# Designing a minibinder against an acylphosphatase

A phenylalanine, set in a helix beside a glycine-rich loop, was the most distinctive residue of the site studied on acylphosphatase from Microbacterium hominis. The binder was a 76-residue miniprotein. All structures and binding outcomes described here were computed, and none was measured.

Target sequence: MMRVHLVARGGVQGVGYRFTMEAVAARVGATGWVRNRPDGSVEAEVEGSDAAVADVVDWARRGPRGGWVDDVQVEQIAPEGSGVFEIRRDG

Starting binder: EEFDSSPEYVEKLMDLAQGEDKSKSPLARRVRRVVRESPEKAIAFVKDLIEKEEDEDYRLSHEIALKRLEAYAAKQ

The binder's first and fourth helices met around that residue, the target's Phe19. Each mutant was made from the best design so far, the incumbent, and compared with it.

## Phe19 and its flanks

The first mutant was M14F/P26E/E54K. Binder Met14 had rested on target Phe19, while Pro26 and Glu54 had no lasting contact. Predicted affinity was about the same, and the starting design was kept. Phe14 also lay against Phe19, and the other two positions stayed clear of the target. Small gains and a loss elsewhere in the interface may have cancelled out.

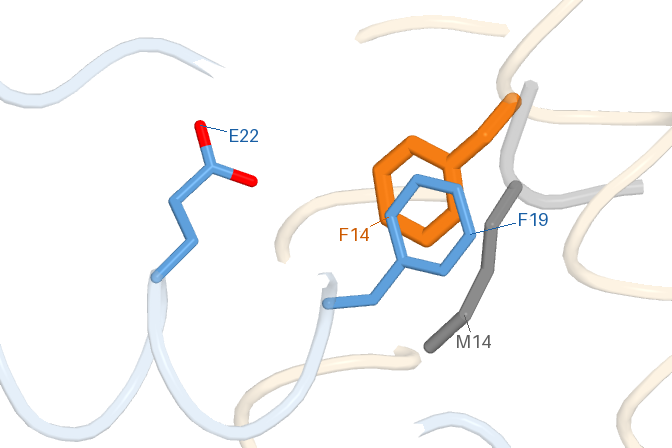
M14F beside target Phe19 and Glu22, with the old side chain in gray, the new one in orange and target residues in blue. In every panel, a dashed line is a polar contact in that particular model; the text counts only contacts that most of the models share.

D57E lengthened a binder aspartate that touched target Val24 and formed a salt bridge with Arg27. The mutant came out level in the prediction and was not adopted. Glutamate kept those partners and reached the target's Thr20, Trp59 and Arg62, but its greater flexibility may have offset the added contact.

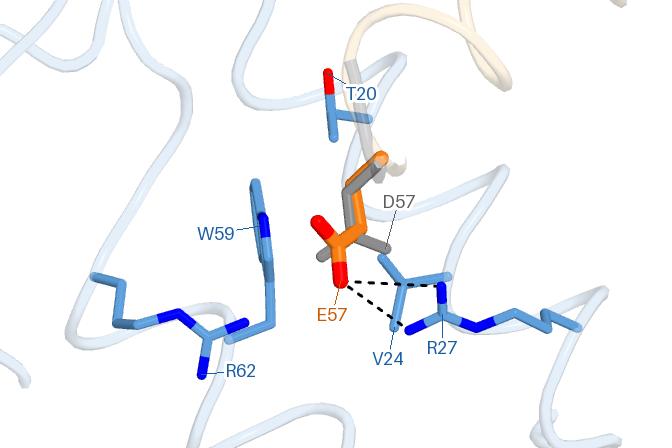
D57E with target Thr20, Val24, Arg27, Trp59 and Arg62.

M14L/D15V/Y58Q replaced binder Met14 and Asp15, both against target Phe19, and Tyr58, against target Pro64. By the model, this mutant was less likely to bind. It could not be placed reliably on the target, and no single substitution could be blamed.

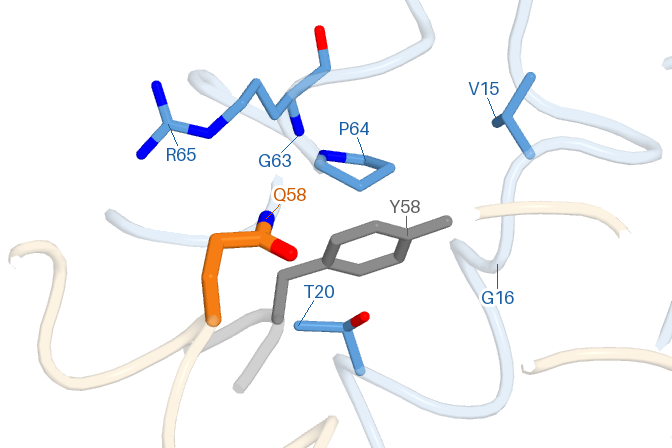
Y58Q near target Val15, Thr20, Pro64 and Arg65.

## The glycine-rich loop and the adjoining helix

E11R reversed the charge of binder Glu11, which touched target Gly14 and Phe19, hydrogen-bonded to the backbone of Val15 and Gly16, and paired with Arg18. The modelled interface deteriorated, with no dependable binding orientation. Arginine presumably could not accept the backbone hydrogen bonds and was repelled by Arg18.

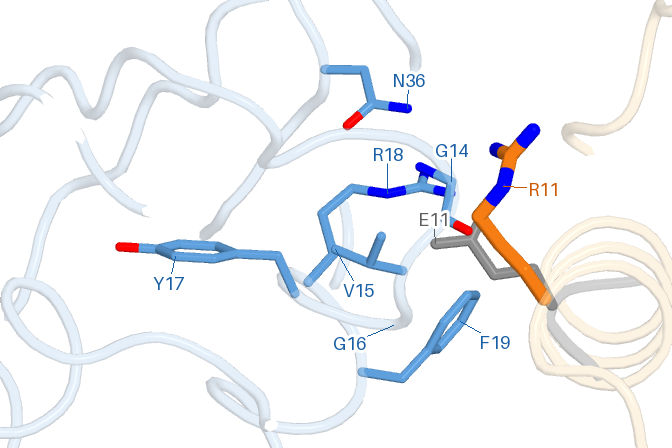
E11R beside target Gly14, Val15, Gly16, Arg18 and Phe19.

E11M put an uncharged, hydrophobic side chain into the same network. Predicted affinity was lower, and the complex was again poorly defined. Removing the carboxylate thus seemed costly even without introducing repulsion.

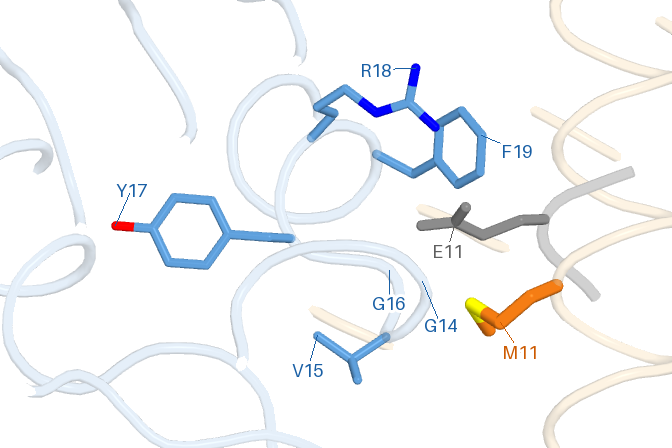
E11M beside target Gly14, Val15, Gly16, Arg18 and Phe19.

I64A shortened the binder isoleucine that sat against target Ala23. The mutant came out behind in the prediction, without a trustworthy placement. Since Ala23 offers only a methyl group, the binder probably had to supply the bulk for this hydrophobic contact.

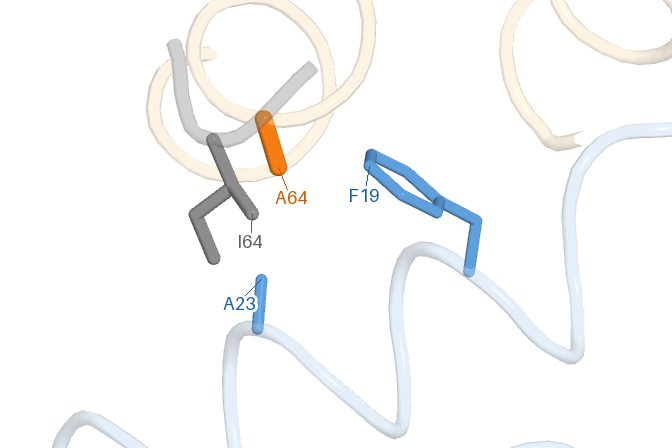
I64A opposite target Phe19 and Ala23.

M14K placed a lysine where the binder's methionine lay on target Phe19. The modelled interaction became much stronger, and this mutant became the incumbent. Lys14 still covered the ring. Binder Gln18 gave up its hydrogen bond to target Glu22 and met Ile87, while binder Tyr58 gained packing and a backbone hydrogen bond with target Arg65. Lysine can lay its methylene chain on an aromatic ring while keeping its charge near water, which may have suited this position.

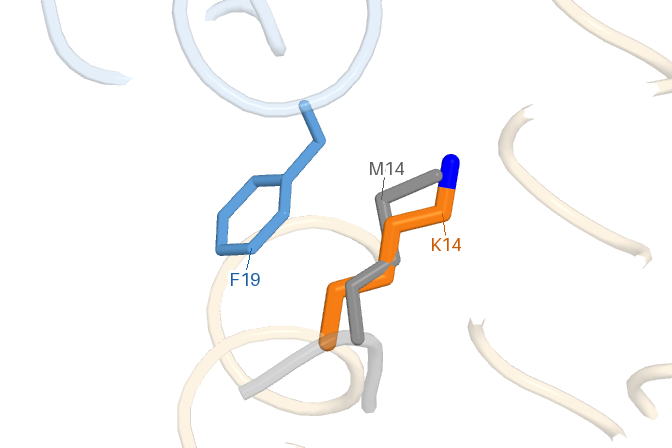
M14K against target Phe19.

E11Q exchanged an acid for an amide at binder Glu11, now bonded to the backbone of target Gly14 and Gly16 and still paired with Arg18. Predicted affinity was far lower. Glutamine kept the packing and the Gly16 bond, but lost the Gly14 bond and the salt bridge. Similar shape apparently could not replace the negative charge.

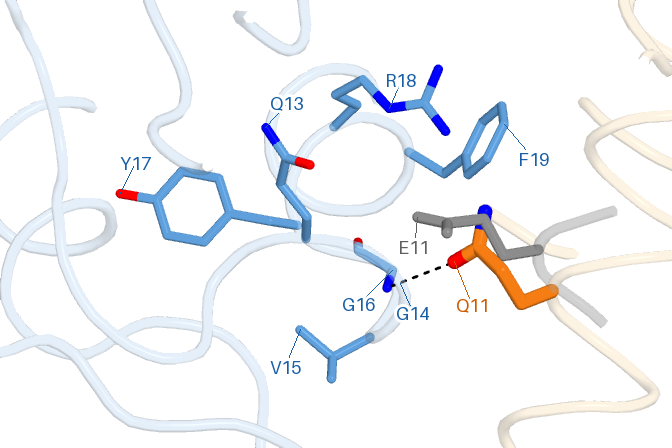
E11Q with target Gly14, Gly16, Arg18 and Phe19.

K14F substituted an aromatic ring for the binder lysine on target Phe19. The modelled interaction weakened. Phe14 still touched Phe19, but binder Tyr58 and Ser61 lost their hydrogen bonds to the backbone of target Arg65 and Phe19, respectively. As in the first mutant, pairing the two rings brought no evident benefit.

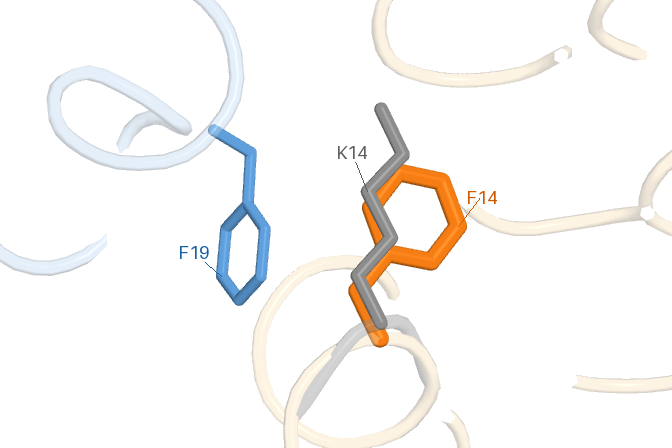
K14F against target Phe19.

R68E reversed the binder's side of the salt bridge with target Glu22. The model judged this mutant less likely to bind. Two carboxylates now lay close together, so repulsion had probably replaced attraction.

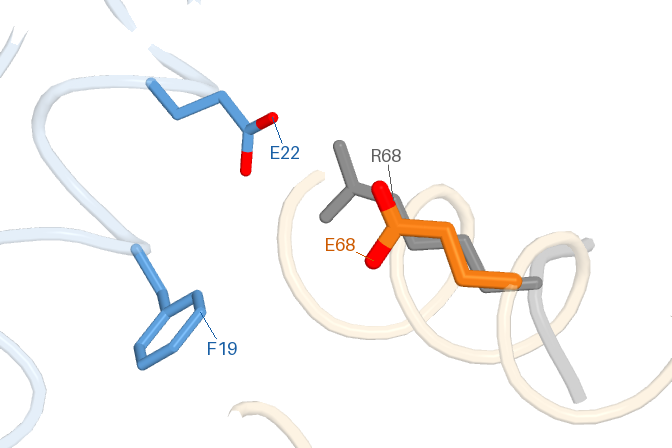
R68E near target Phe19 and Glu22.

S61Q enlarged a binder serine that hydrogen-bonded to the backbone of target Phe19. The mutant fell far behind in the prediction, and no convincing complex emerged. Glutamine was probably too large for a position so close to the target helix.

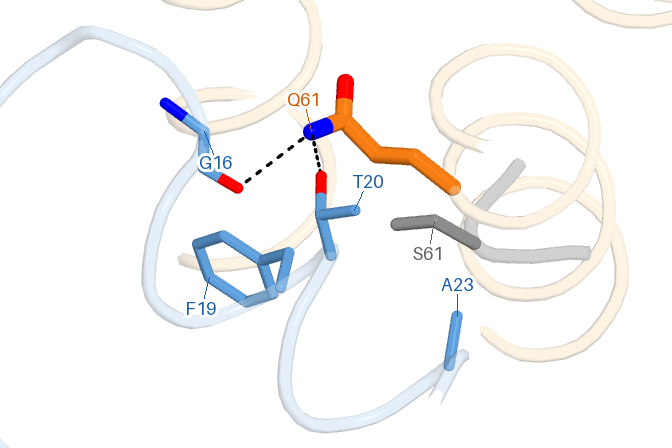
S61Q among target Gly16, Phe19, Thr20 and Ala23.

## The arginines around the site

D15E/E56K/Y58E altered binder Asp15, which paired with target Arg18 and touched Phe19; Glu56, which had no regular partner; and Tyr58, which lay on target Pro64 and Arg65 and bonded to the latter's backbone. The modelled interface improved, and all three substitutions passed into the new incumbent. Glu15 retained the aspartate's contacts, and Glu58 kept Pro64 and the backbone bond. Lys56 leaned on target Arg27 despite their like charges. The acids may have suited the arginine-rich surface, but the gain could not be assigned to one substitution.

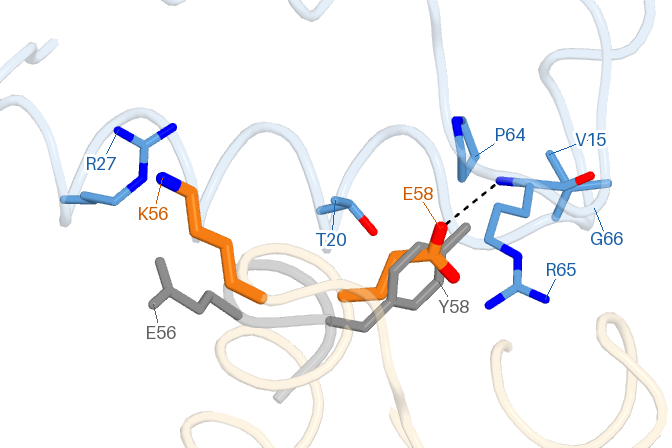
Y58E and E56K with target Arg27, Pro64, Arg65 and Gly66.

Q18W/K56M/E58R replaced binder Gln18, which touched target Ile87 and bonded to its backbone, along with Lys56 beside target Arg27 and Glu58 at target Pro64 and Arg65. Predicted affinity dropped sharply. Trp18 reached the target's Phe19, Glu22 and Ile87, but Met56 lost contact, Arg58 left Pro64, and binder Arg68 no longer paired with Glu22. Tryptophan might have disturbed that pair, or Arg58 might have been repelled by target Arg65; the two effects could not be separated.

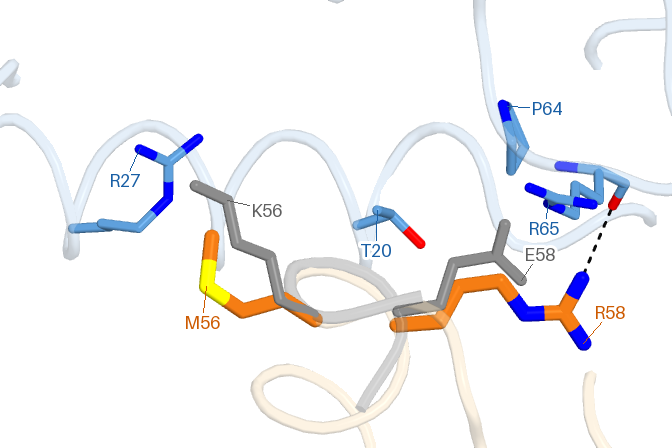
E58R and K56M with target Thr20, Arg27, Pro64 and Arg65.

## The target's loops and neighbouring charges

P7L replaced a binder proline that only grazed target Gly14 and Val15. The mutant came out ahead in the prediction and became the incumbent. Leucine packed against target Val15 and Gly66, suggesting that its longer hydrophobic side chain filled space between the two loops.

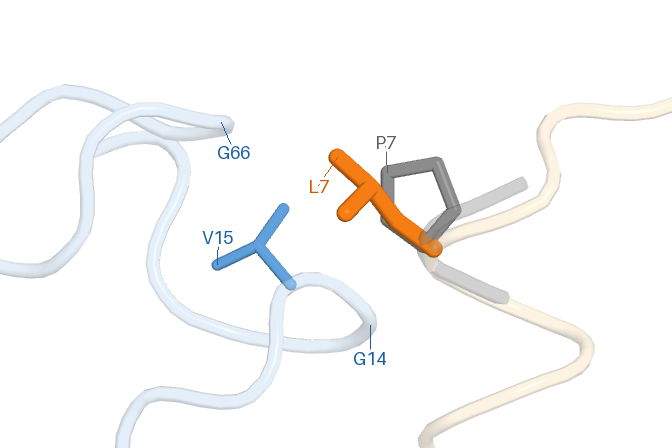
P7L with target Gly14, Val15 and Gly66.

E8Q/E15Q/R68E changed binder Glu8, against target Gly14; Glu15, against target Arg18 and Phe19; and Arg68, paired with target Glu22. By the model, binding was much less likely, and the binder's position became uncertain. R68E had already been unfavourable alone, and neutralising the two acids may have added to the cost.

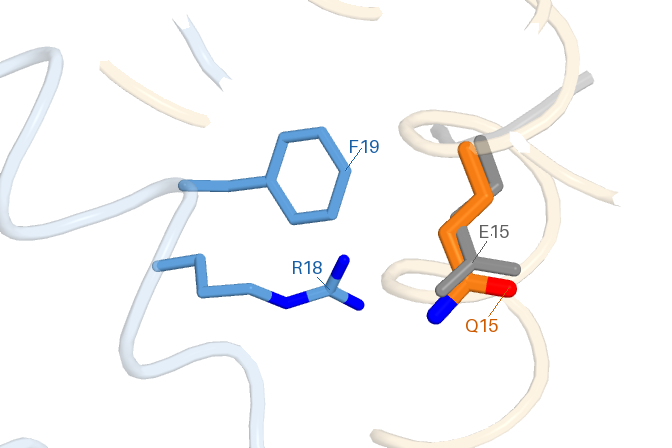
E15Q near target Arg18 and Phe19, with the mutant superimposed on the earlier design's pose.

E53L replaced a binder loop glutamate that only brushed target Arg65. The modelled interaction was much weaker. Leucine made no sustained contact with the target. So small a change in contacts did not explain the large effect, although longer-range attraction to Arg65 may have been lost.

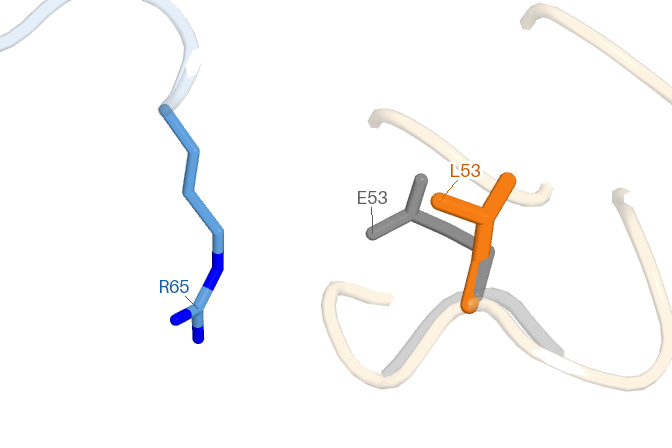
E53L near target Arg65.

E11Q was made again in the current incumbent, where binder Glu11 still engaged the target's Gly14, Gly16, Arg18 and Phe19. The modelled interface deteriorated severely. Of the glutamate's contacts, glutamine kept only the Gly16 hydrogen bond. Binder Glu20 paired with target Arg18 instead, but apparently could not replace a carboxylate seated in the loop.

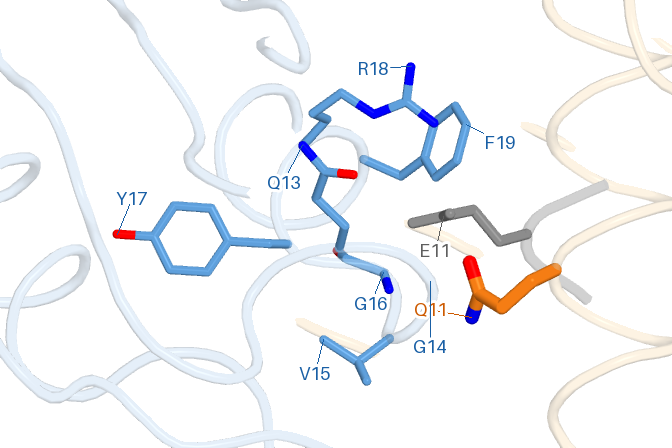
E11Q with target Gly14, Gly16, Arg18 and Phe19.

E58K reversed the charge of the binder glutamate that touched target Pro64 and bonded to the backbone of Arg65. Predicted affinity was far lower. Lysine kept both contacts and added a backbone hydrogen bond with target Val15, while binder Asp55 engaged Arg65. Positive charge near Arg65 may have outweighed these additions, consistent with the mutant containing Arg58.

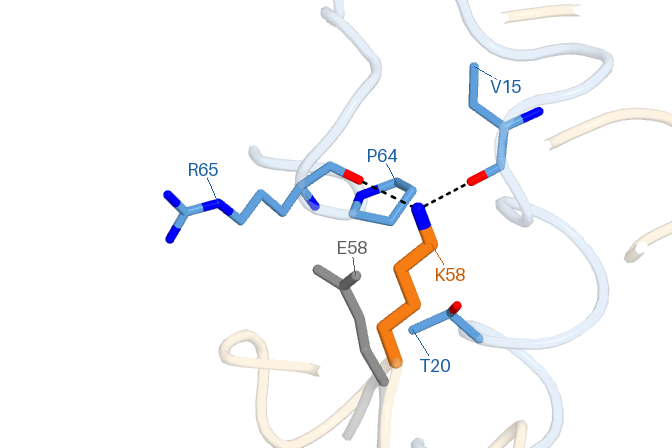
E58K with target Val15, Thr20, Pro64 and Arg65.

## The complex as a whole

The best design overall carried P7L/M14K/D15E/E56K/Y58E. It came out far ahead of the starting binder in the prediction, and its interface was modelled with confidence.

Final binder: EEFDSSLEYVEKLKELAQGEDKSKSPLARRVRRVVRESPEKAIAFVKDLIEKEEDKDERLSHEIALKRLEAYAAKQ

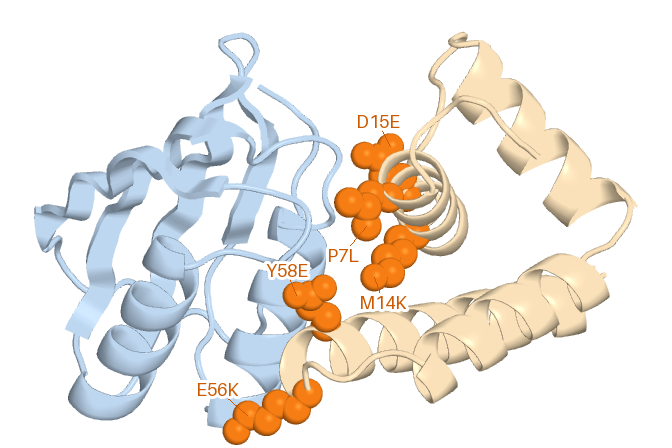
The final complex, with the target in pale blue, the binder in pale orange and side chains that differ from the start as orange spheres.

The predictions most consistently favoured glutamate at binder position 11, where it joined the target's glycine-rich loop to Arg18. On the same binder helix, they preferred lysine to methionine or phenylalanine at position 14, against target Phe19, and leucine to proline at position 7, against target Val15 and Gly66. On the fourth helix they favoured a small serine at 61, a bulky hydrophobic residue at 64 opposite target Ala23, and arginine at 68 for target Glu22.

Acids suited the target's arginines in the models: aspartate or glutamate at binder position 57 for Arg27, glutamate at 53 near Arg65, and glutamates at 15 and 58, although these last two were only introduced together with Lys56. The predictions argued against neutralising Glu11 or Glu53, enlarging Ser61, shrinking Ile64, and placing positive charge at 11 or 58 or negative charge at 68. Additional contacts alone did not reliably raise predicted affinity.